The target is cobalt-precorrin-6X reductase: MTTRILLLGGITEALAIARRLGPQHVYSLAGIGRVPQDLQCQVRVGGFGGAEGLASYLREAGITLLIDATHPYAAQISRNAASAAHSAGIPCWALRRPAWQAQAGDDWREVEDWAGLIEALKPFRRPLFTLGREPLQHLDEIPPEQFWTLRALEACPGNERCEVIGARGPFHIEDERALFQRRQIDVLISKNSGSVATEPKLEVARELGVPVLVLKRPALPEVDRTFDSMPELAAALDL

The starting design is a 79-residue minibinder: MTREELIRLAYALIERMRRAFDDGDAEAFLRAYRAELLVIRELRRRARSEREREAVRRVVRRQWEEVGDYFAQSPEGEI

Co-folded model of the target and the binder:
Amino acid sequence: MTTRILLLGGITEALAIARRLGPQHVYSLAGIGRVPQDLQCQVRVGGFGGAEGLASYLREAGITLLIDATHPYAAQISRNAASAAHSAGIPCWALRRPAWQAQAGDDWREVEDWAGLIEALKPFRRPLFTLGREPLQHLDEIPPEQFWTLRALEACPGNERCEVIGARGPFHIEDERALFQRRQIDVLISKNSGSVATEPKLEVARELGVPVLVLKRPALPEVDRTFDSMPELAAALDL
Amino acid sequence: MTREELIRLAYALIERMRRAFDDGDAEAFLRAYRAELLVIRELRRRARSEREREAVRRVVRRQWEEVGDYFAQSPEGEI
Repeated sequence: MTTRILLLGGITEALAIARRLGPQHVYSLAGIGRVPQDLQCQVRVGGFGGAEGLASYLREAGITLLIDATHPYAAQISRNAASAAHSAGIPCWALRRPAWQAQAGDDWREVEDWAGLIEALKPFRRPLFTLGREPLQHLDEIPPEQFWTLRALEACPGNERCEVIGARGPFHIEDERALFQRRQIDVLISKNSGSVATEPKLEVARELGVPVLVLKRPALPEVDRTFDSMPELAAALDL
Repeated sequence: MTREELIRLAYALIERMRRAFDDGDAEAFLRAYRAELLVIRELRRRARSEREREAVRRVVRRQWEEVGDYFAQSPEGEI
């Protein structure tokens, strides 16, 4: 039986694995931003139509191993992957980047959802959101005493109470410090992504004594094997 | 447009986003997403009761359930 992997990506570690896969394998991504043009494996862009559509794809494409290497906050895709692999009768593995851990001097406050976040924000005046485009749905909800700075991949128009800045990692501590200081940021909102590329914002928050509202990681499904890192996964694949 | 017509439009835009996602058409996805943001903004502006506000929250939840995977499989998650 010939091994044929479907690798679900969207993070740097997934691309690193994809670069080592041969032509029989498939690397899947949403298509926002640059689509890699130098891979040996097949690149597939777009969704599958939920768990059921993914299961059909697994069978029809002859996939023998599904690897979920999506972001730790991609709970729905991870649930779909586990469900589809089970339905198709193939193993599902996951690459799960470890969470950041609070250090001495951090003031982290965990929040579970948008409602909890808004409640926790009430004492503050100038939050920096590093959640991508999600807060754009809430721009009509900004209290008159607050000004929101939203960081996303692409800048776009805000309003009288909001600025949307475009930025891409990796981020550098000096640029993050300037951002916090110039915009008088008094609270940071972040996922606990564990990404080295975005960690400097947490270092600056610690340095400046700025509290961090950390969105709790979602629960992820059980899978057949989990890996903390790209090297461990690559070793398991004999790469 | 009535509130009911805007709600139907909001769900139609979610379906348009879902189709664009499945087709791998990022430009069409973003166009539908931007239109959805405007519809949600108008629905919130018009809402006068908790029932009406909850209806808008259901639209937003449905959007993330249907197309949240788009952002999960893109660089947007690393910000």

The binder has three helices and a C-terminal loop, and it spreads across a site with both nonpolar and charged patches. Helix 1 meets the target loops around A30 and G46 to G49. Helix 2 lies along the target helix running from R133 to E141. Helix 3 reaches target A30, I32, A74 and I77, and the binder's terminal loop extends among target H71, R97, T130, R133 and R151 to L153.

All structures and binding effects described here are computed predictions, not experimental measurements.

## Variant 1: L37Y

Binder L37, in helix 2, rests against target L136 and Q137. The L37Y variant is predicted to keep about the same affinity, so the starting design stays.

The tyrosine still touches target L136, trades Q137 for C156 and P157, and hydrogen bonds to the P157 backbone. Elsewhere, binder D22 and Y33 lose their hydrogen bonds to the target backbone. The gains and losses may simply cancel.

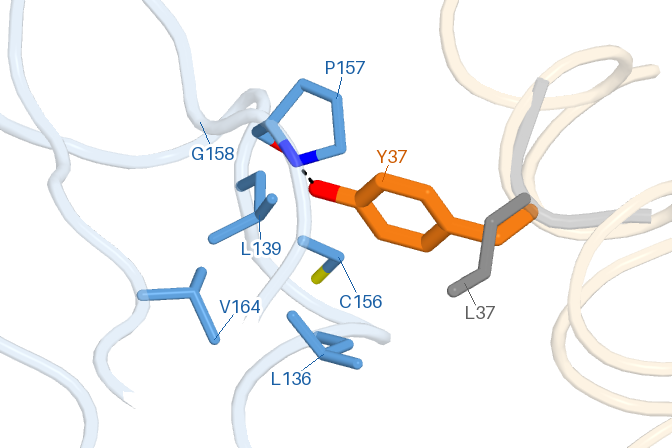
L37Y near target L136, C156 and P157, with the old binder laid onto the new pose, the old side chain gray, the new one orange and target residues blue. The close-ups each come from a single predicted structure, whose polar contacts are dashed; a bond that most other predictions lack is treated as absent in the text.

## Variant 2: D69L

Binder D69, in helix 3, touches target I77 and hydrogen bonds to its backbone. The short version for D69L: likely much worse binding. The edit is dropped.

The model cannot place this variant reliably, so there are no new contacts to read. Leucine's side chain cannot hydrogen bond, and its nonpolar bulk may fit poorly beside the target's polar backbone groups.

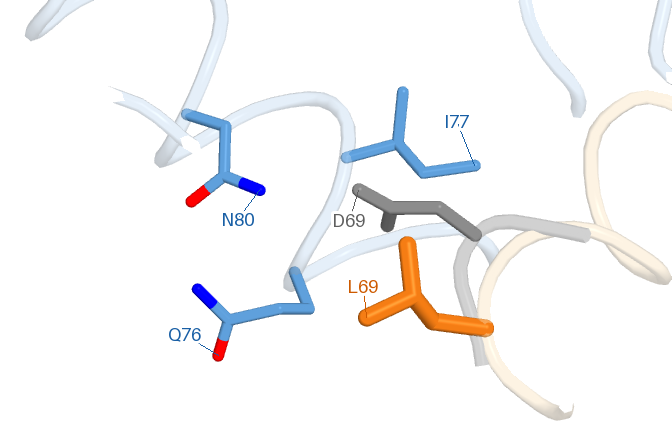
D69L with target Q76, I77 and N80.

## Variant 3: F21Y

Binder F21, in helix 1, lies against target A30, G46 and G47 and shares a backbone-to-backbone hydrogen bond with G47. Per the model, binding after F21Y moves upward, and this variant becomes the best design so far.

Y21 keeps the backbone bond and the contacts with target A30 and G47, though not G46. Its hydroxyl gains no evident partner, so the contacts do not explain the improvement.

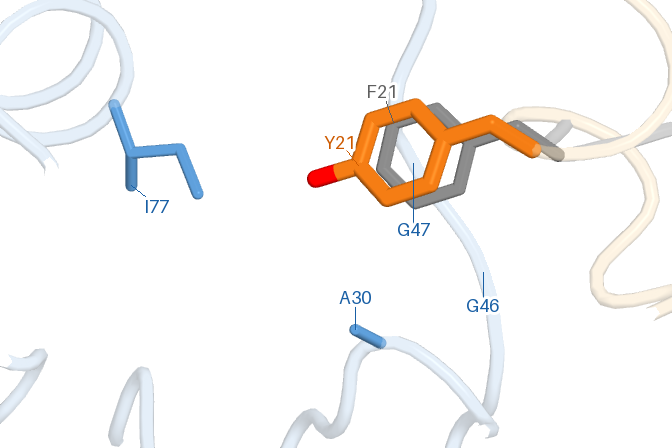
F21Y with target A30, G46, G47 and I77.

## Variant 4: I79E

I79, the binder's last residue, nestles against target T130, R151, A152 and L153, and its backbone hydrogen bonds to R151. The I79E variant's predicted affinity sinks below that of the best design so far, and isoleucine stays.

The pose shifts. E79 hydrogen bonds to target H71 and S193, touches T198, and bonds through its backbone to R151 and K201. Binder R44 loses its salt bridge to target E141, and binder E78 switches its own from target R97 to R133. The new polar contacts apparently do not repay the lost nonpolar packing and the rearrangement.

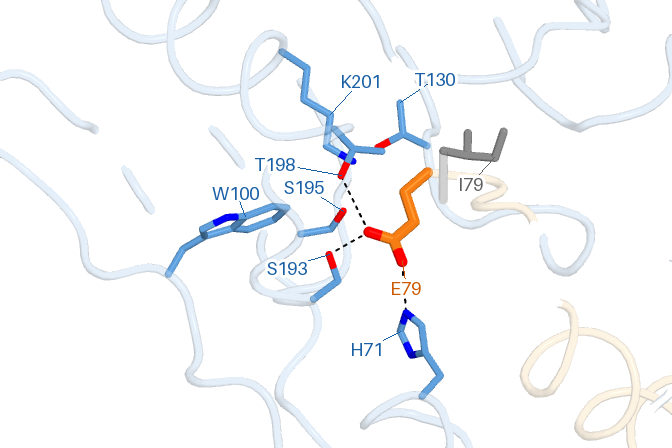
I79E with target H71, T130, S193, T198 and K201.

## Variant 5: A72M/Q73R

These edits are neighbors in helix 3, where binder A72 touches target A74 and binder Q73 touches target A30 and I77. The computed verdict on A72M/Q73R is an improved binder, and both edits are carried forward.

M72 reaches target H71, Y73 and K191 as well as A74. R73 lies along target L29, A30 and I77, and hydrogen bonds to the S28 side chain and the backbones of S28 and G46. Longer, flexible side chains plausibly fill space that the shorter ones leave open. Because the edits arrive together, neither can be credited alone.

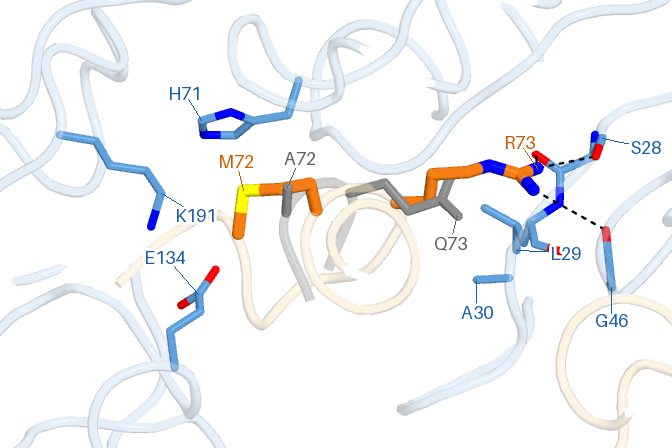
A72M/Q73R with target S28, L29, A30, G46, H71 and K191.

## Variant 6: G77A

Binder G77, in the terminal loop, hydrogen bonds through its backbone to target H71. Introducing G77A raises the binder's predicted affinity, so the edit is kept.

A77 leans on target H71 and makes a backbone hydrogen bond to K191. Binder I79 regains contact with target L153, while binder M72 leaves target H71. The added methyl group may fill a small gap, and since alanine is less flexible than glycine, it may also steady the loop.

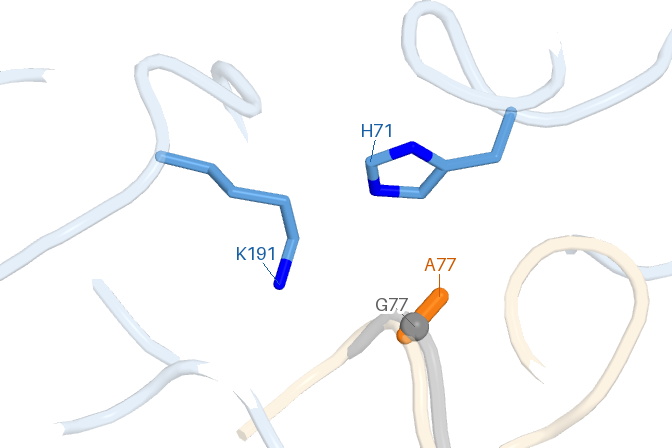
G77A with target H71 and K191.

## Variant 7: I79V

I79V removes one carbon from the binder side chain that touches target T130, R151, A152 and L153. The variant keeps roughly the same modelled affinity, and the edit is not adopted.

Valine loses target L153 but holds the other contacts, including the backbone bond to R151. Set beside I79E, this suggests that nonpolar character matters more here than exact size.

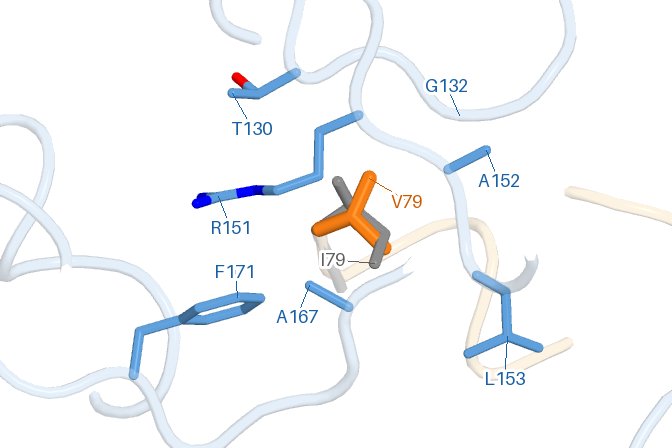
I79V with target T130, R151, A152 and L153.

## Variant 8: E76K

Binder E76, in the terminal loop, touches target G132, R133 and L153. It forms a salt bridge with R133 and hydrogen bonds to the backbones of R133 and L153. In short, the prediction for E76K is far worse binding, so glutamate stays.

The lysine only grazes target G33 and L153, and the neighboring binder residues P75 and A77 also lose contacts. A carboxylate can accept hydrogen bonds from backbone NH groups and pair with arginine. Lysine's amine can do neither, and its positive charge is probably unwelcome near target R133.

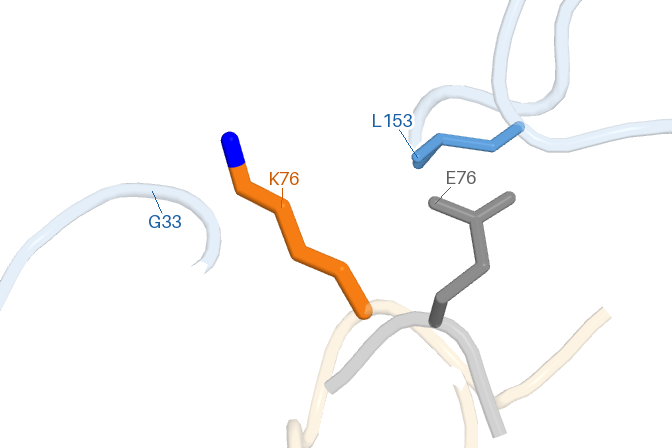
E76K with target G33 and L153, the old binder laid onto the new pose.

## Variant 9: Q63T

Binder Q63, in helix 3, hydrogen bonds to target Q137. According to the model, Q63T moves binding upward relative to the best design so far, and the edit is carried forward.

T63 itself hardly reaches target Q137. New contacts appear elsewhere, as binder D22, R41 and R44 settle against target G47, D140 and E141, respectively, although binder Y33 and R73 give up some packing. The shorter side chain may let the helices seat differently, but its own contacts do not account for the gain.

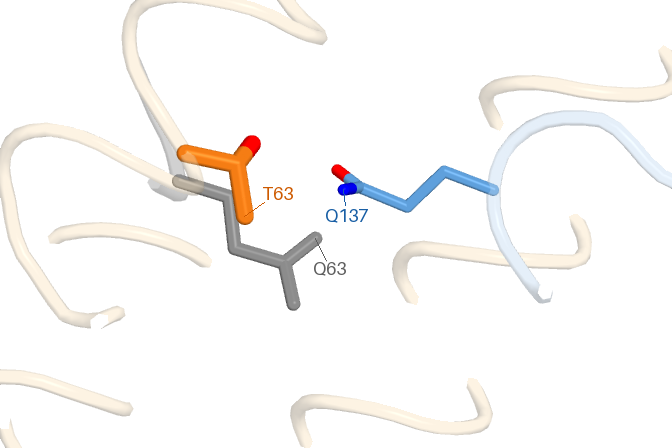
Q63T with target Q137.

## Variant 10: E76H

E76H replaces the binder glutamate that pairs with target R133 and bonds to the backbones of R133 and L153. This variant's expected affinity sinks far below that of the best design so far, and the edit is discarded.

The histidine touches only target L153, with no salt bridge or hydrogen bonds. Histidine is mostly uncharged, which suggests that losing the carboxylate is very costly even without the charge reversal of E76K.

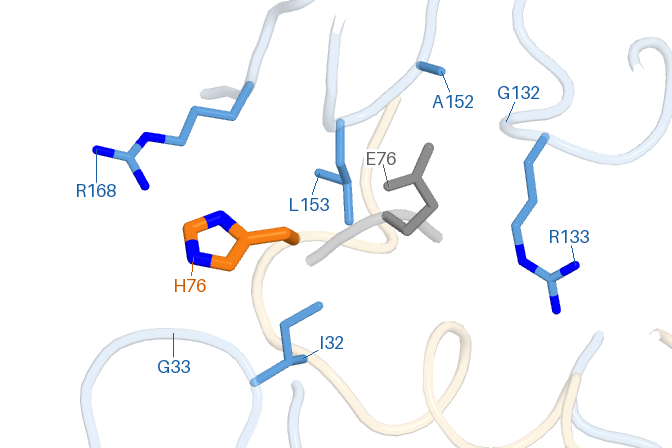
E76H with target G132, R133 and L153.

## Variant 11: Y33R/D69L

Binder Y33, in helix 2, hydrogen bonds to the backbone of target R133. Binder D69 now touches target A74, Q76 and I77 and bonds to the backbones of the latter two. The predicted verdict on Y33R/D69L is a severely impaired binder, and neither edit is kept.

No trustworthy bound arrangement emerges. D69L alone has the same effect on the starting design, so it may be enough to explain this result. The effect of Y33R by itself remains unknown.

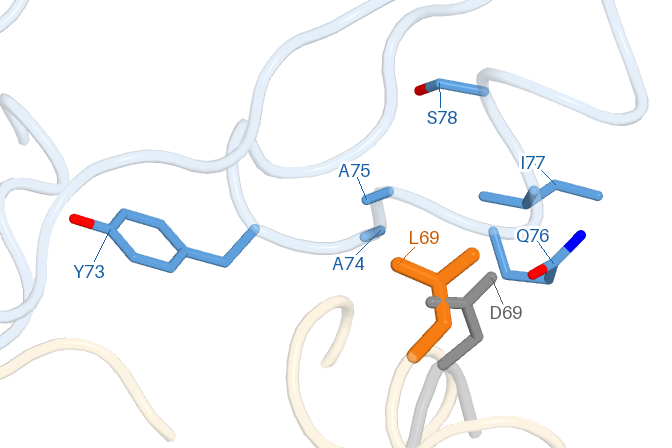
The D69L edit near target A74, Q76 and I77, with the variant laid onto the earlier design's pose.

## Variant 12: E76D

E76D shortens the binder's acidic side chain beside target G132, R133 and L153. Introducing it leaves predicted affinity about where it is, and the best design so far retains glutamate.

D76 preserves the salt bridge with target R133 and the hydrogen bonds to the R133 and L153 backbones. It packs less extensively, and binder A77 loses its bond to target K191. Taken with the lysine and histidine variants, this points to the carboxylate as the key feature, with some freedom in length.

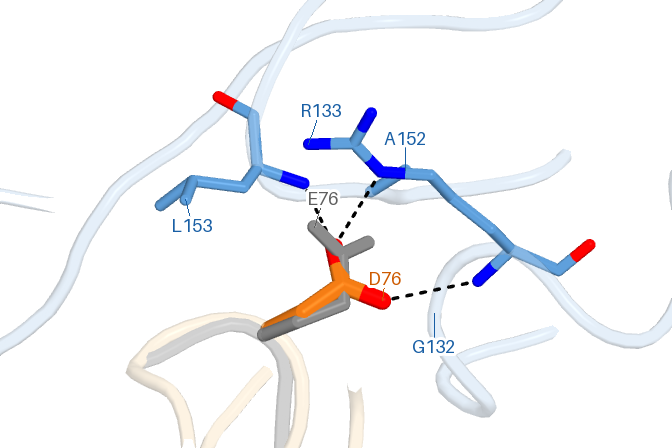
E76D with target G132, R133, A152 and L153.

## Variant 13: D69S

D69S puts a smaller, neutral residue where the binder's aspartate touches target A74 and bonds to the backbones of Q76 and I77. The short version: likely no real change in predicted binding. Aspartate stays.

The serine merely brushes target Q76, while binder Y33 gains contacts with target R133, E134 and Q137 and a few others disappear. The aspartate's hydrogen bonds therefore seem dispensable, or at least replaceable. That makes leucine's bulk or nonpolar character a likelier cause of the D69L result than the missing bonds alone.

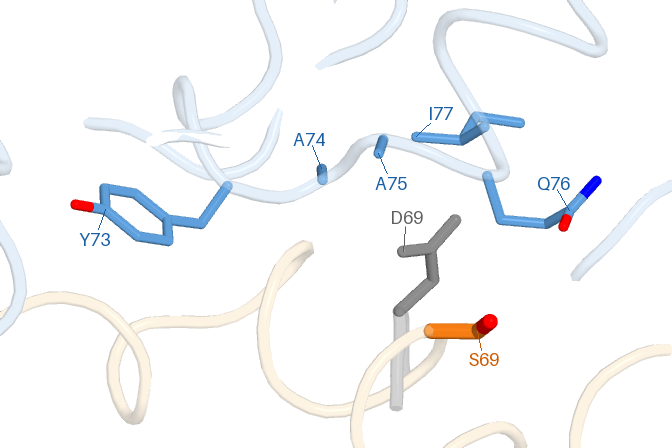
D69S with target A74, Q76 and I77.

## Variant 14: L37M

L37M swaps the branched binder side chain against target L136 and Q137 for an unbranched one. Per the model, binding moves downward from the best design so far, so leucine remains.

M37 touches target Q137 but loses L136. Binder R41 also leaves target D140, and binder A77 loses its bond to target K191. Both leucine and tyrosine reach target L136, so covering that nonpolar residue may be this position's main job.

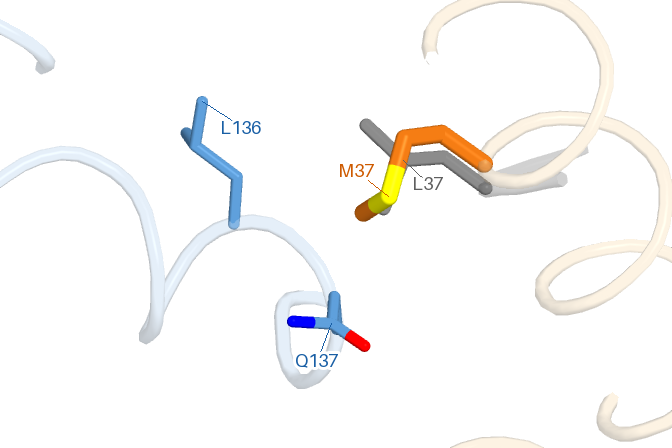
L37M with target L136 and Q137.

## Variant 15: R41K

Binder R41, in helix 2, sits against target D140. The R41K variant holds about the same computed affinity, and arginine is retained.

Lysine makes the same contact, and nothing else changes at the interface. Either long, positive side chain appears to suit this acidic neighbor.

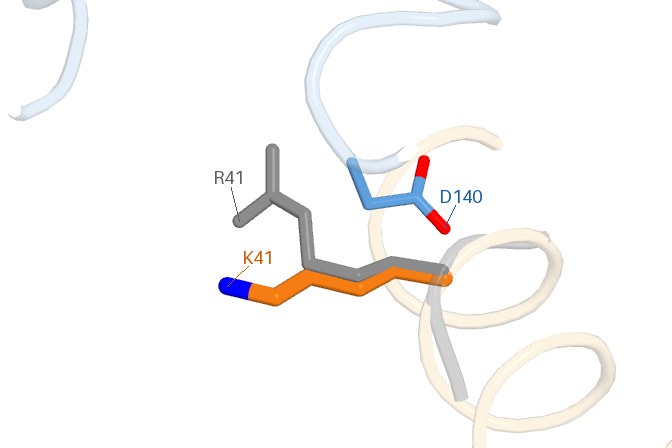
R41K with target D140.

## Variant 16: R73Y

Binder R73 touches target L29, T70 and I77 and hydrogen bonds to both the side chain and backbone of S28. The R73Y variant's predicted affinity falls far below that of the best design so far, and the edit is dropped.

The tyrosine keeps those partners, adds target L8, G9 and A30, and makes further hydrogen bonds to the target backbone. However, binder Y21, D22 and P75 lose contacts, and binder E78 ends up near the like-charged target E13. Fitting the rigid ring may disturb the rest of the interface, so rich contacts at one residue need not mean a better design.

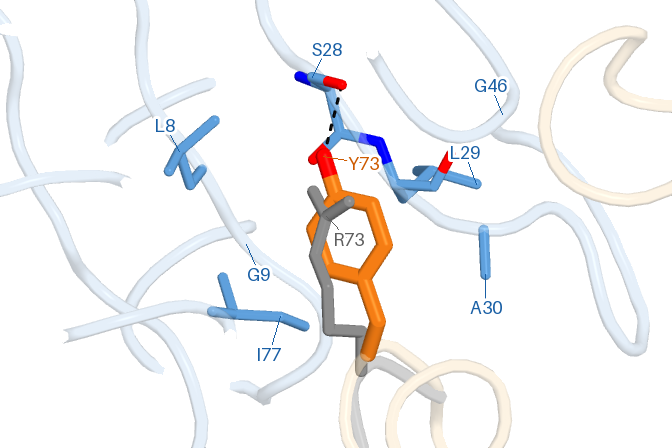
R73Y with target L8, G9, S28, L29, A30 and I77.

## The resulting design

The best design overall is variant 9, which carries F21Y/Q63T/A72M/Q73R/G77A. It is predicted to bind far better than the starting design, and its interface is modelled with confidence.

Its sequence is: MTREELIRLAYALIERMRRAYDDGDAEAFLRAYRAELLVIRELRRRARSEREREAVRRVVRRTWEEVGDYFMRSPEAEI

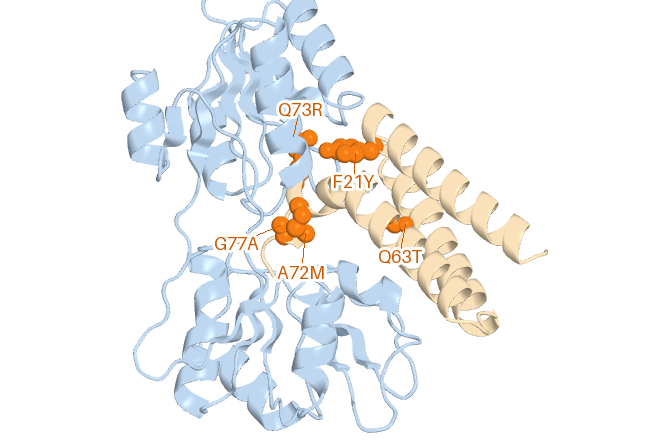
The whole final complex, with the target pale blue, the binder pale orange and the side chains that differ from the start as orange spheres.

## What this target wants

In the binder's terminal loop, the predictions strongly favor a carboxylate at position 76, glutamate or aspartate, to engage target R133 and the nearby backbone. They prefer alanine to glycine at binder position 77, against target H71, and a branched nonpolar residue, isoleucine or valine, at position 79.

In helix 3, they favor M72 and R73 as a pair, the first reaching target Y73 and K191 and the second bonding to target S28. A small polar residue, aspartate or serine, suits binder position 69. Threonine is preferred at 63, as is tyrosine at 21 in helix 1, though neither has a clear local explanation. In helix 2, position 37 does best with a side chain that reaches target L136, and position 41 accepts arginine or lysine beside target D140.

The predictions argue most strongly against lysine or histidine at binder position 76, leucine at 69 and tyrosine at 73, and also against glutamate at 79 and methionine at 37.